# Editing a nanobody against an RlmN N-terminal domain protein

The target is a dual-specificity RNA methyltransferase RlmN N-terminal domain-containing protein from a marine sediment metagenome.

Target sequence: MIIQKEDIKNFTLNELQEEVKNLGVEKYRATQLFDLLYKKGIEDFREMLSLPASFRGLLQENYYINKIELANLSA

Starting nanobody, numbered sequentially along the chain: DVQLVESGGGLVQPGGSLRLSCAASGDTSNITAAGWYRQAPGKQRELVATIFSGGITNYADSVKGRFTISRDNAKNTVYLQMNSLRPEDTAVYYCNARVQIGGRTREDYWGQGTLVTVSS

Modelled complex:
């Protein structure tokens, strides 16, 4: 069965807490990840250096970060 | 839509092994997670194992070290190898596939279930 990466921005904070739990990671890491995505606006998991390298690897292998470009808004 | 068909359930003695299969068909292009759940009589359905795109797996504590989830992309199939089976593993086992539709919308698809009975 082919399984695709999911857009990490498809999750609310509460849903993200359950998602990281499914990856075997503690719930508070979801809050850290959420802040990096939305408060700091980091668009590459590899740049999220405040997260453990193992967690960054899990994220990179299973998710992607949808990038909303300004060109998509100018149509 | 996704259709999921489980097979491989049956009656087995304690300490025995079974391998469950879940074949997916239909529009399978947006599956983002697959897994196995089980429901024993009088209990709520519980997660057994999940597999993600990178091959990362998660297991319920009660099955760790005994059960293994795996996939075969060519056969569009997910497996659950169940070893060292116990009477407590008796349940209907359901395959699940999570499908990303778009926005924050996801759908879960379920198979019909396959019965596993662990008894002398």
């Amino acid at each position: 069965m082919i399984i695709q990466k999911e857009d990490i921005k498809n999750f609310t904070l509460n849903e993200l807490q359950e998602e990281v739990k499914n990856l075997g990671v503690e719930k508070y890491r979801a809050t850290q990840l959420f802040d990096l995505l939305y408060k700091k606006g980091i668009e590459d998991f590899r740049e999220m250096l405040s997260l453990p390298a193992s967690f960054r690897g899990l994220l990179q292998e299973n998710y992607y970060i949808n990038k909303i470009e300004l060109a998509n808004l100018s149509a | 839509d996704v259709q999921l068909v489980e097979s491989g359930g049956g009656l087995v003695q304690p300490g025995g092994s079974l391998r469950l299969s879940c074949a997916a068909s239909g529009d399978t292009s947006n599956i983002t997670a697959a897994g196995w759940y089980r429901q024993a009589p009088g209990k709520q359905r519980e997660l057994v194992a999940t597999i993600f795109s990178g091959g990362i797996t998660n297991y319920a504590d009660s099955v760790k070290g005994r059960f293994t989830i795996s996939r075969d992309n060519a056969k569009n199939t997910v497996y659950l190898q169940m070893n060292s089976l116990r009477p407590e593993d008796t349940a209907v086992y359901y395959c699940n596939a999570r499908v990303q539709i778009g926005g924050r919308t996801r759908e879960d698809y379920w198979g019909q279930g396959t019965l596993v009975t662990v008894s002398s």

Every structure and every effect on binding here is a computed prediction rather than a measurement.

Step 1. The starting nanobody, our first template, takes two edits: Thr32 to Ile in CDR1 and Ile51 to Gly in CDR2. Thr32 hydrogen-bonds to the target's Glu6, while Ile51 only grazes its Ile3. Predicted binding is impaired, and the variant has no reliable pose. A lost hydroxyl or a loosened CDR2 could be responsible.

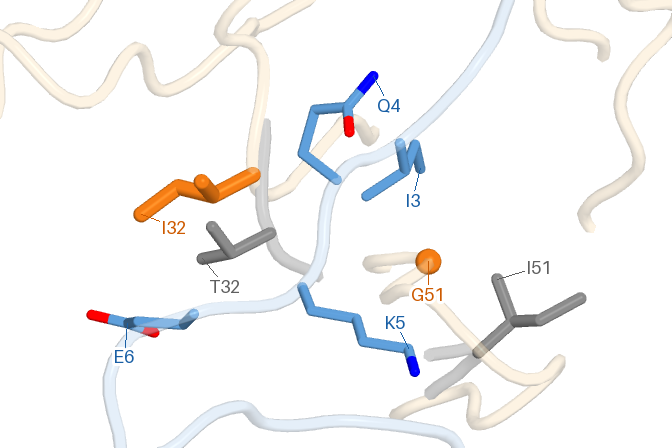
Thr32 to Ile and Ile51 to Gly near target Ile3 and Glu6, with old side chains gray, new ones orange and target residues blue. Throughout, dashed lines are the polar contacts of just the one model drawn; the description keeps to bonds found in a majority of the models.

Step 2. The edits are Gly54 to Asn in CDR2 and Arg106 to Tyr in CDR3. Gly54's backbone hydrogen-bonds to target Glu61 and Asn62. Arg106 forms salt bridges with target Glu6 and Glu15, bonds to the Asn10 backbone and rests against Phe11. Modelled binding is greatly diminished. No convincing complex emerges, and either edit could be the cause.

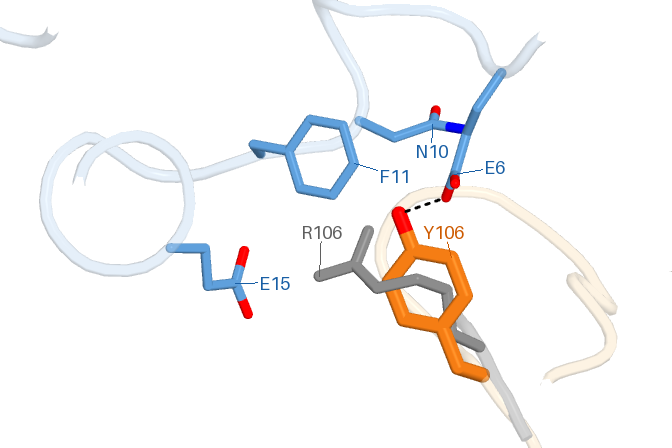
Arg106 to Tyr beside target Glu6, Asn10, Phe11 and Glu15.

Step 3. Ile31 to Ser comes with Phe52 to Gly. Ile31 lies against target Met1 and shares a backbone hydrogen bond with Gln4, while Phe52 covers target Asn22 and Leu23. The pair is predicted to make the nanobody bind far worse. Its placement becomes uncertain, plausibly because two hydrophobic contacts are stripped away at once.

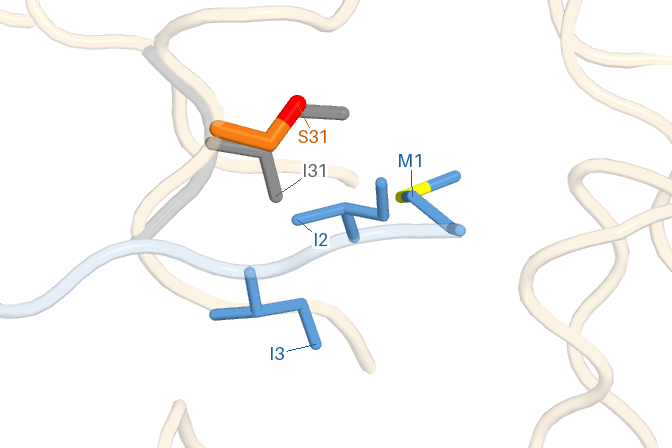
Ile31 to Ser beside target Met1, Ile2 and Ile3.

Step 4. Ile31 to Val shortens the side chain touching target Met1, and Arg98 to Ser replaces a CDR3 residue that forms salt bridges with target Glu6 and Glu19. The nanobody is now expected to bind much less readily, with no dependable pose. Losing the charge looks more drastic than losing one carbon, though neither edit is tested alone.

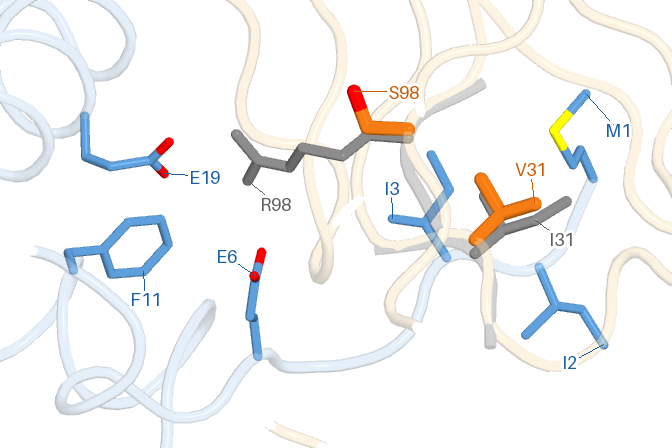
Ile31 to Val and Arg98 to Ser with target Met1, Glu6, Phe11 and Glu19.

Step 5. CDR1 takes Thr28 to Phe and Ile31 to Leu. Thr28 just brushes target Ile2, next to Ile31's contact with Met1. The computed effect on binding is unfavorable. There is no trustworthy pose to explain it, but the added ring or leucine's different branching may fit poorly at the start of the target chain.

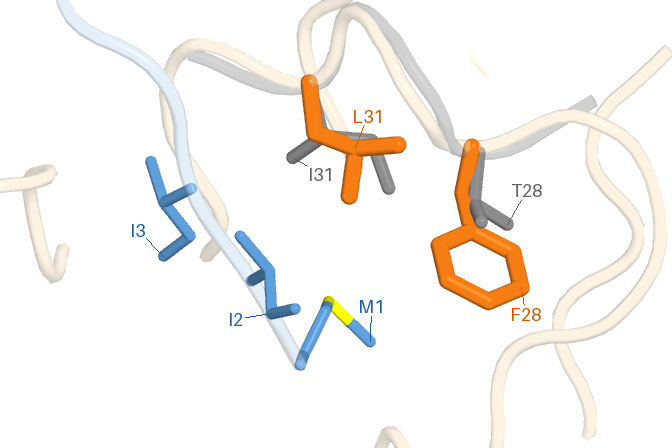
Thr28 to Phe and Ile31 to Leu by target Met1, Ile2 and Ile3.

Step 6. Arg106 to Tyr now comes alone, replacing the side chain that reaches target Glu6, Asn10, Phe11 and Glu15. Predicted binding is severely impaired and the pose is unresolved, so this edit would suffice to explain step 2. Tyrosine could in principle lie against Phe11, but it offers the glutamates no positive charge, which is probably the important loss.

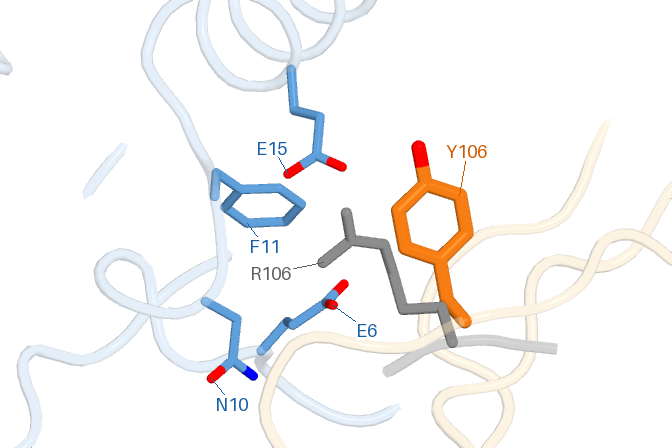
Arg106 to Tyr among target Glu6, Asn10, Phe11 and Glu15.

Step 7. Ser29 to Gln is paired with Ser53 to Asp. Ser29 hardly meets target Gln4, whereas Ser53 nestles against target Ile3, Gln4 and Lys5 and hydrogen-bonds to Glu61 and Asn62. Modelled binding is sharply diminished, leaving no clear pose. Aspartate may be the problem, since it brings bulk and negative charge into a snug site beside Glu61.

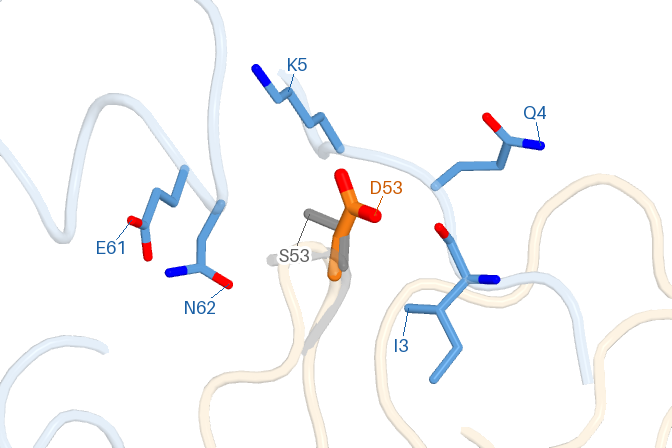
Ser53 to Asp with target Ile3, Gln4, Lys5, Glu61 and Asn62.

Step 8. Phe52 to Gly returns, this time with Arg104 to Ala. Phe52 touches target Asn22 and Leu23, and Arg104 leans on target Asn10. The edits are predicted to make the nanobody bind worse, and its position is uncertain. As in step 3, removing the ring may leave Leu23 without a nonpolar partner. The starting design remains the template.

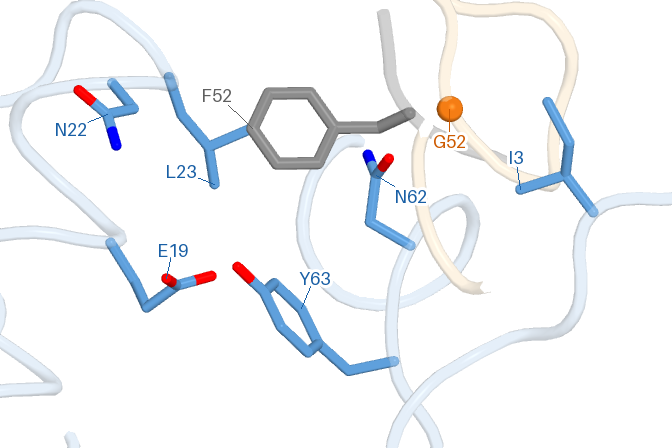
Phe52 to Gly facing target Asn22, Leu23, Asn62 and Tyr63.

Step 9. The single edit is Asn58 to His in CDR2, where asparagine touches target Asn22 and hydrogen-bonds to its backbone. The nanobody is now expected to bind more readily, and this variant becomes the template. His58 still sits against Asn22, but without that bond, and the binder's Gln100 loses one to target Asn10. The flat ring may pack better, though the contacts do not clearly explain the gain.

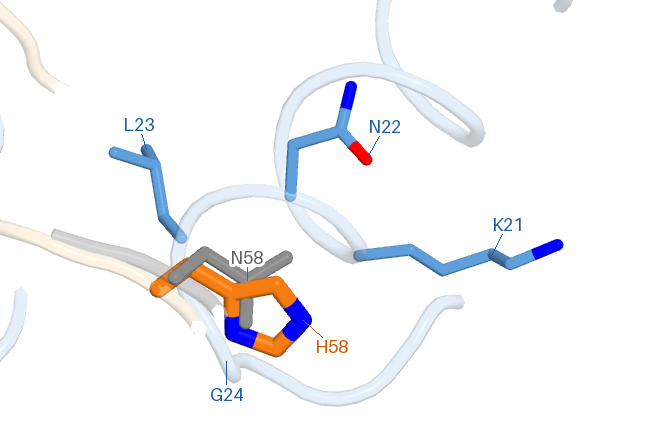
Asn58 to His beside target Lys21, Asn22, Leu23 and Gly24.

Step 10. Phe52 to Gly is combined with Arg106 to Asp. In this template Phe52 contacts target Asn22, Leu23 and Asn62, and Arg106 still bridges target Glu6 and Glu15. The computed effect is strongly unfavorable, with no credible pose. Putting a negative charge between two glutamates probably adds repulsion to the loss of packing.

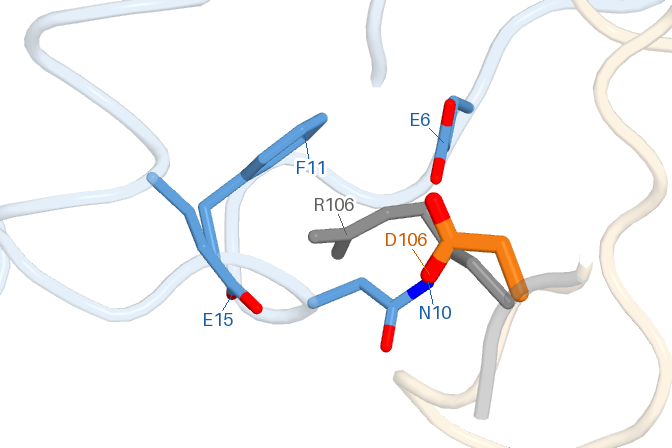
Arg106 to Asp, laid onto the template's pose, near target Glu6, Asn10, Phe11 and Glu15.

Step 11. Ile56 to Ser replaces a CDR2 side chain that rests on target Leu23 and Leu58. Predicted binding is essentially unchanged, so the template stays. Ser56 hydrogen-bonds to target Glu61 and Asn62. Elsewhere, the binder's Gly103 gains a backbone bond to target Asn10, and its Gln100 loses one to target Asp7. Polar contacts seem to compensate for the hydrophobic ones given up.

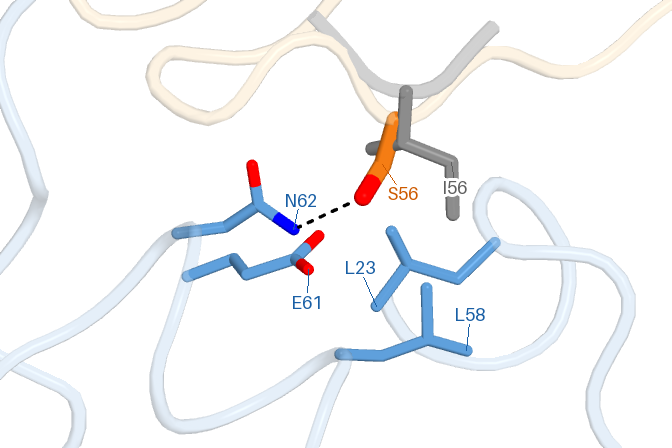
Ile56 to Ser among target Leu23, Leu58, Glu61 and Asn62.

Step 12. Ala33 to Val accompanies Ser53 to Asp. Ala33 only skims target Ile3, while Ser53 fits between the target's Ile3 to Lys5 stretch and its Glu61 and Asn62. Modelled binding is greatly diminished, and no firm pose results. The echo of step 7 casts suspicion on aspartate, although it has a companion edit both times.

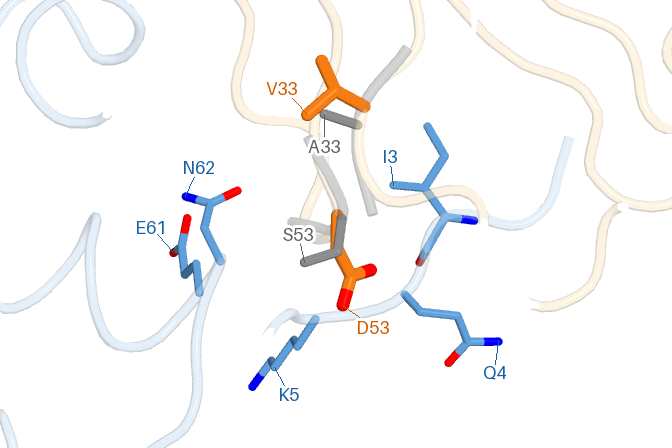
Ala33 to Val and Ser53 to Asp near target Ile3, Lys5, Glu61 and Asn62.

Step 13. CDR3 takes Gln100 to His and Arg106 to Ser. Gln100 touches target Glu6 and hydrogen-bonds to Tyr64 and the Asp7 backbone, while Arg106 pairs with target Glu6 and Glu15. These edits are predicted to make the nanobody bind far worse. The complex is poorly defined, which again fits a need for Arg106's charge, though histidine may contribute.

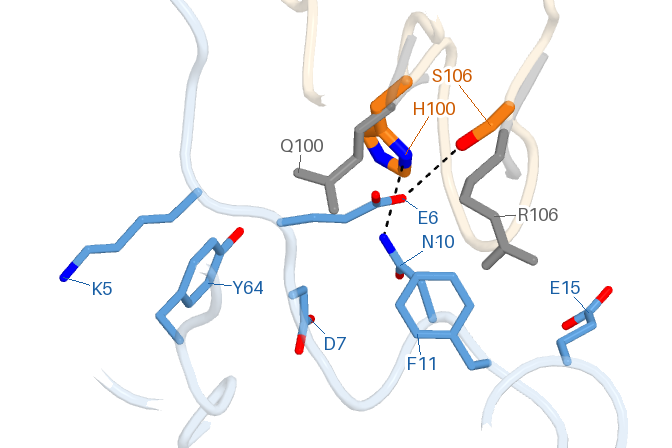
Gln100 to His and Arg106 to Ser with target Glu6, Asp7, Glu15 and Tyr64.

Step 14. Phe52 to Leu joins Ile56 to Ser. Both old residues touch target Leu23, with Phe52 also reaching Asn22 and Asn62, and Ile56 reaching Leu58. The nanobody is now expected to bind more readily, and both edits enter the template. Leu52 settles against target Leu23, Asn62 and Tyr63, and Ser56 hydrogen-bonds to Asn62. Since Ser56 alone is neutral in step 11, leucine likely supplies the gain, at least alongside serine, perhaps by fitting this hollow better than a rigid ring.

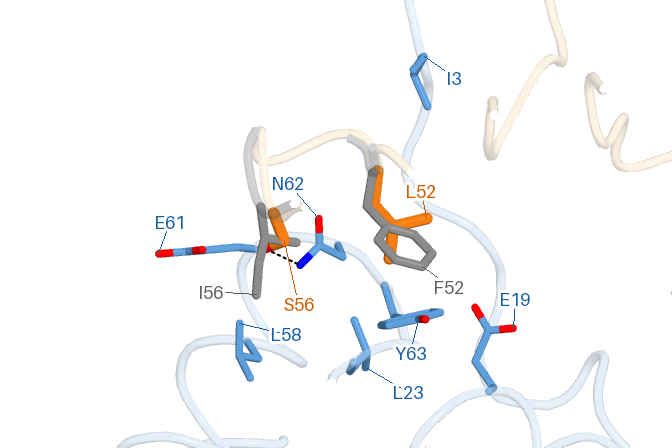
Phe52 to Leu and Ile56 to Ser with target Leu23, Leu58, Asn62 and Tyr63.

Step 15. Gly54 to Tyr adds a side chain where the binder's backbone hydrogen-bonds to target Glu61 and Asn62. The computed effect is strongly unfavorable. Tyr54 lies against Glu61 and keeps the Asn62 bond, but the backbone pairing with Glu61 disappears, along with some contacts to target Met1, Glu6 and Asn22. New hydrogen bonds from the binder's Ser53 and Ser56 apparently cannot make up for this.

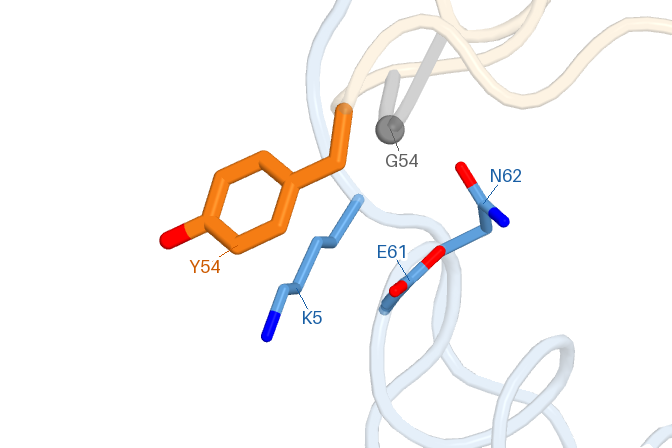
Gly54 to Tyr beside target Lys5, Glu61 and Asn62.

Step 16. Gly54 to Val puts a smaller, branched side chain at the same spot by target Glu61 and Asn62. Predicted binding is severely impaired. Valine also trades the backbone bond with Glu61 for packing, and the binder's Ala24 and His58 lose contacts with target Met1 and Asn22. Glycine probably permits a close approach or loop shape that larger residues disturb.

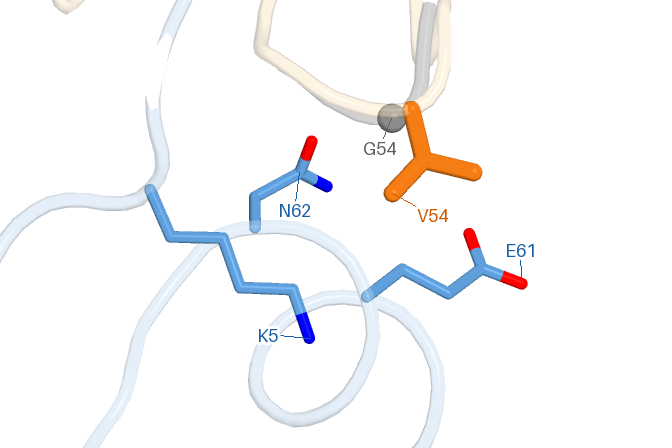
Gly54 to Val beside target Lys5, Glu61 and Asn62.

Step 17. The edits are Ser53 to Ala and Arg104 to Gly. Ser53's hydroxyl bonds to the backbone of target Glu61, and Arg104 rests on target Asn10. Modelled binding is enhanced, and both edits join the template. Ala53 gives up that bond but stays against target Ile3, Gln4 and Lys5, while Gly104 hydrogen-bonds to Asn10 through its backbone. Easier burial of alanine or a more pliable CDR3 could explain the gain. The binder's Ala24 and His58 lose the same contacts as in step 16, suggesting those are dispensable.

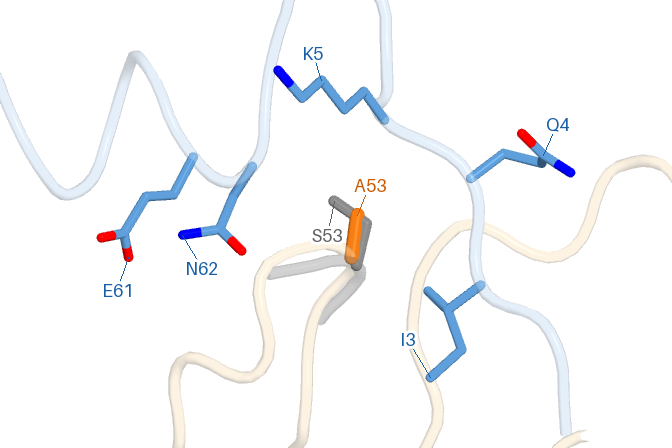
Ser53 to Ala with target Ile3, Gln4, Lys5, Glu61 and Asn62.

Step 18. CDR1 takes Asn30 to Gly and Thr32 to Val. Asn30 has no lasting target contact, while Thr32 hydrogen-bonds to target Glu6. The nanobody is expected to bind about as before, and the template is retained. Val32 touches target Gln4 and Glu6 without that bond. The binder's His58 and Gln100 gain hydrogen bonds as its Leu52, Ala53 and Gly104 lose contacts, and these shifts may cancel.

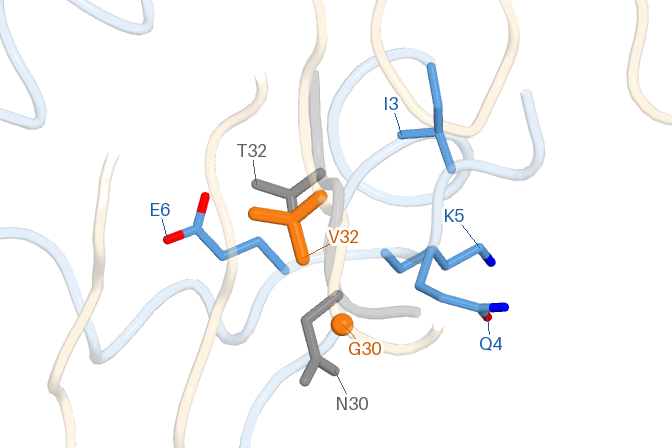
Asn30 to Gly and Thr32 to Val near target Ile3, Gln4, Lys5 and Glu6.

The best design is the one from step 17, carrying Phe52 to Leu, Ser53 to Ala, Ile56 to Ser, Asn58 to His and Arg104 to Gly. It is predicted to bind far better than the start, with a confidently modelled interface.

Final sequence: DVQLVESGGGLVQPGGSLRLSCAASGDTSNITAAGWYRQAPGKQRELVATILAGGSTHYADSVKGRFTISRDNAKNTVYLQMNSLRPEDTAVYYCNARVQIGGGTREDYWGQGTLVTVSS

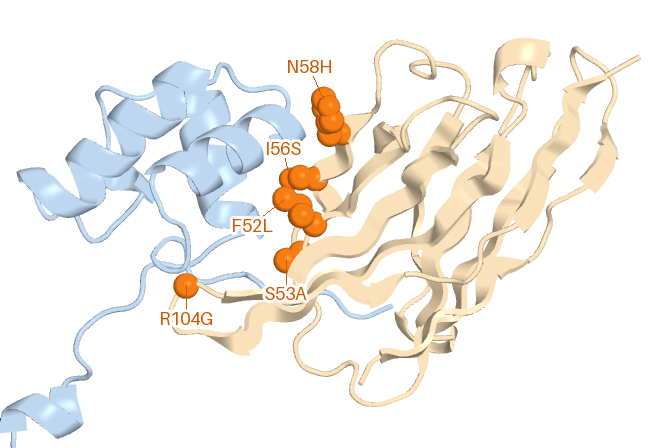
The final complex, with the target pale blue, the nanobody pale orange and the side chains that differ from the start as orange spheres.

Against this target, the predictions favor long, positive side chains in CDR3: Arg98 for target Glu6 and Glu19, and Arg106 for target Glu6 and Glu15. The case is firmest for Arg106, which is tested alone. The nearby target Asn10 can be held by the binder's backbone, with glycine at position 104.

In CDR2, they favor a compact surface against target Leu23, Glu61 and Asn62. That means a medium hydrophobic residue such as leucine at binder position 52, a small neutral one at 53, glycine at 54 and histidine at 58. Position 56 accepts isoleucine or serine.

The target's first residues are held by the binder's Ile31 and its framework residues Asp72, Asn73, Thr77 and Val78. Every variant replacing Ile31 fares worse, though always with a second edit, while position 32 appears to accept threonine or the similarly shaped valine. The predictions argue against removing either salt-bridging arginine, emptying position 52, placing an acid at 53 or adding bulk at 54.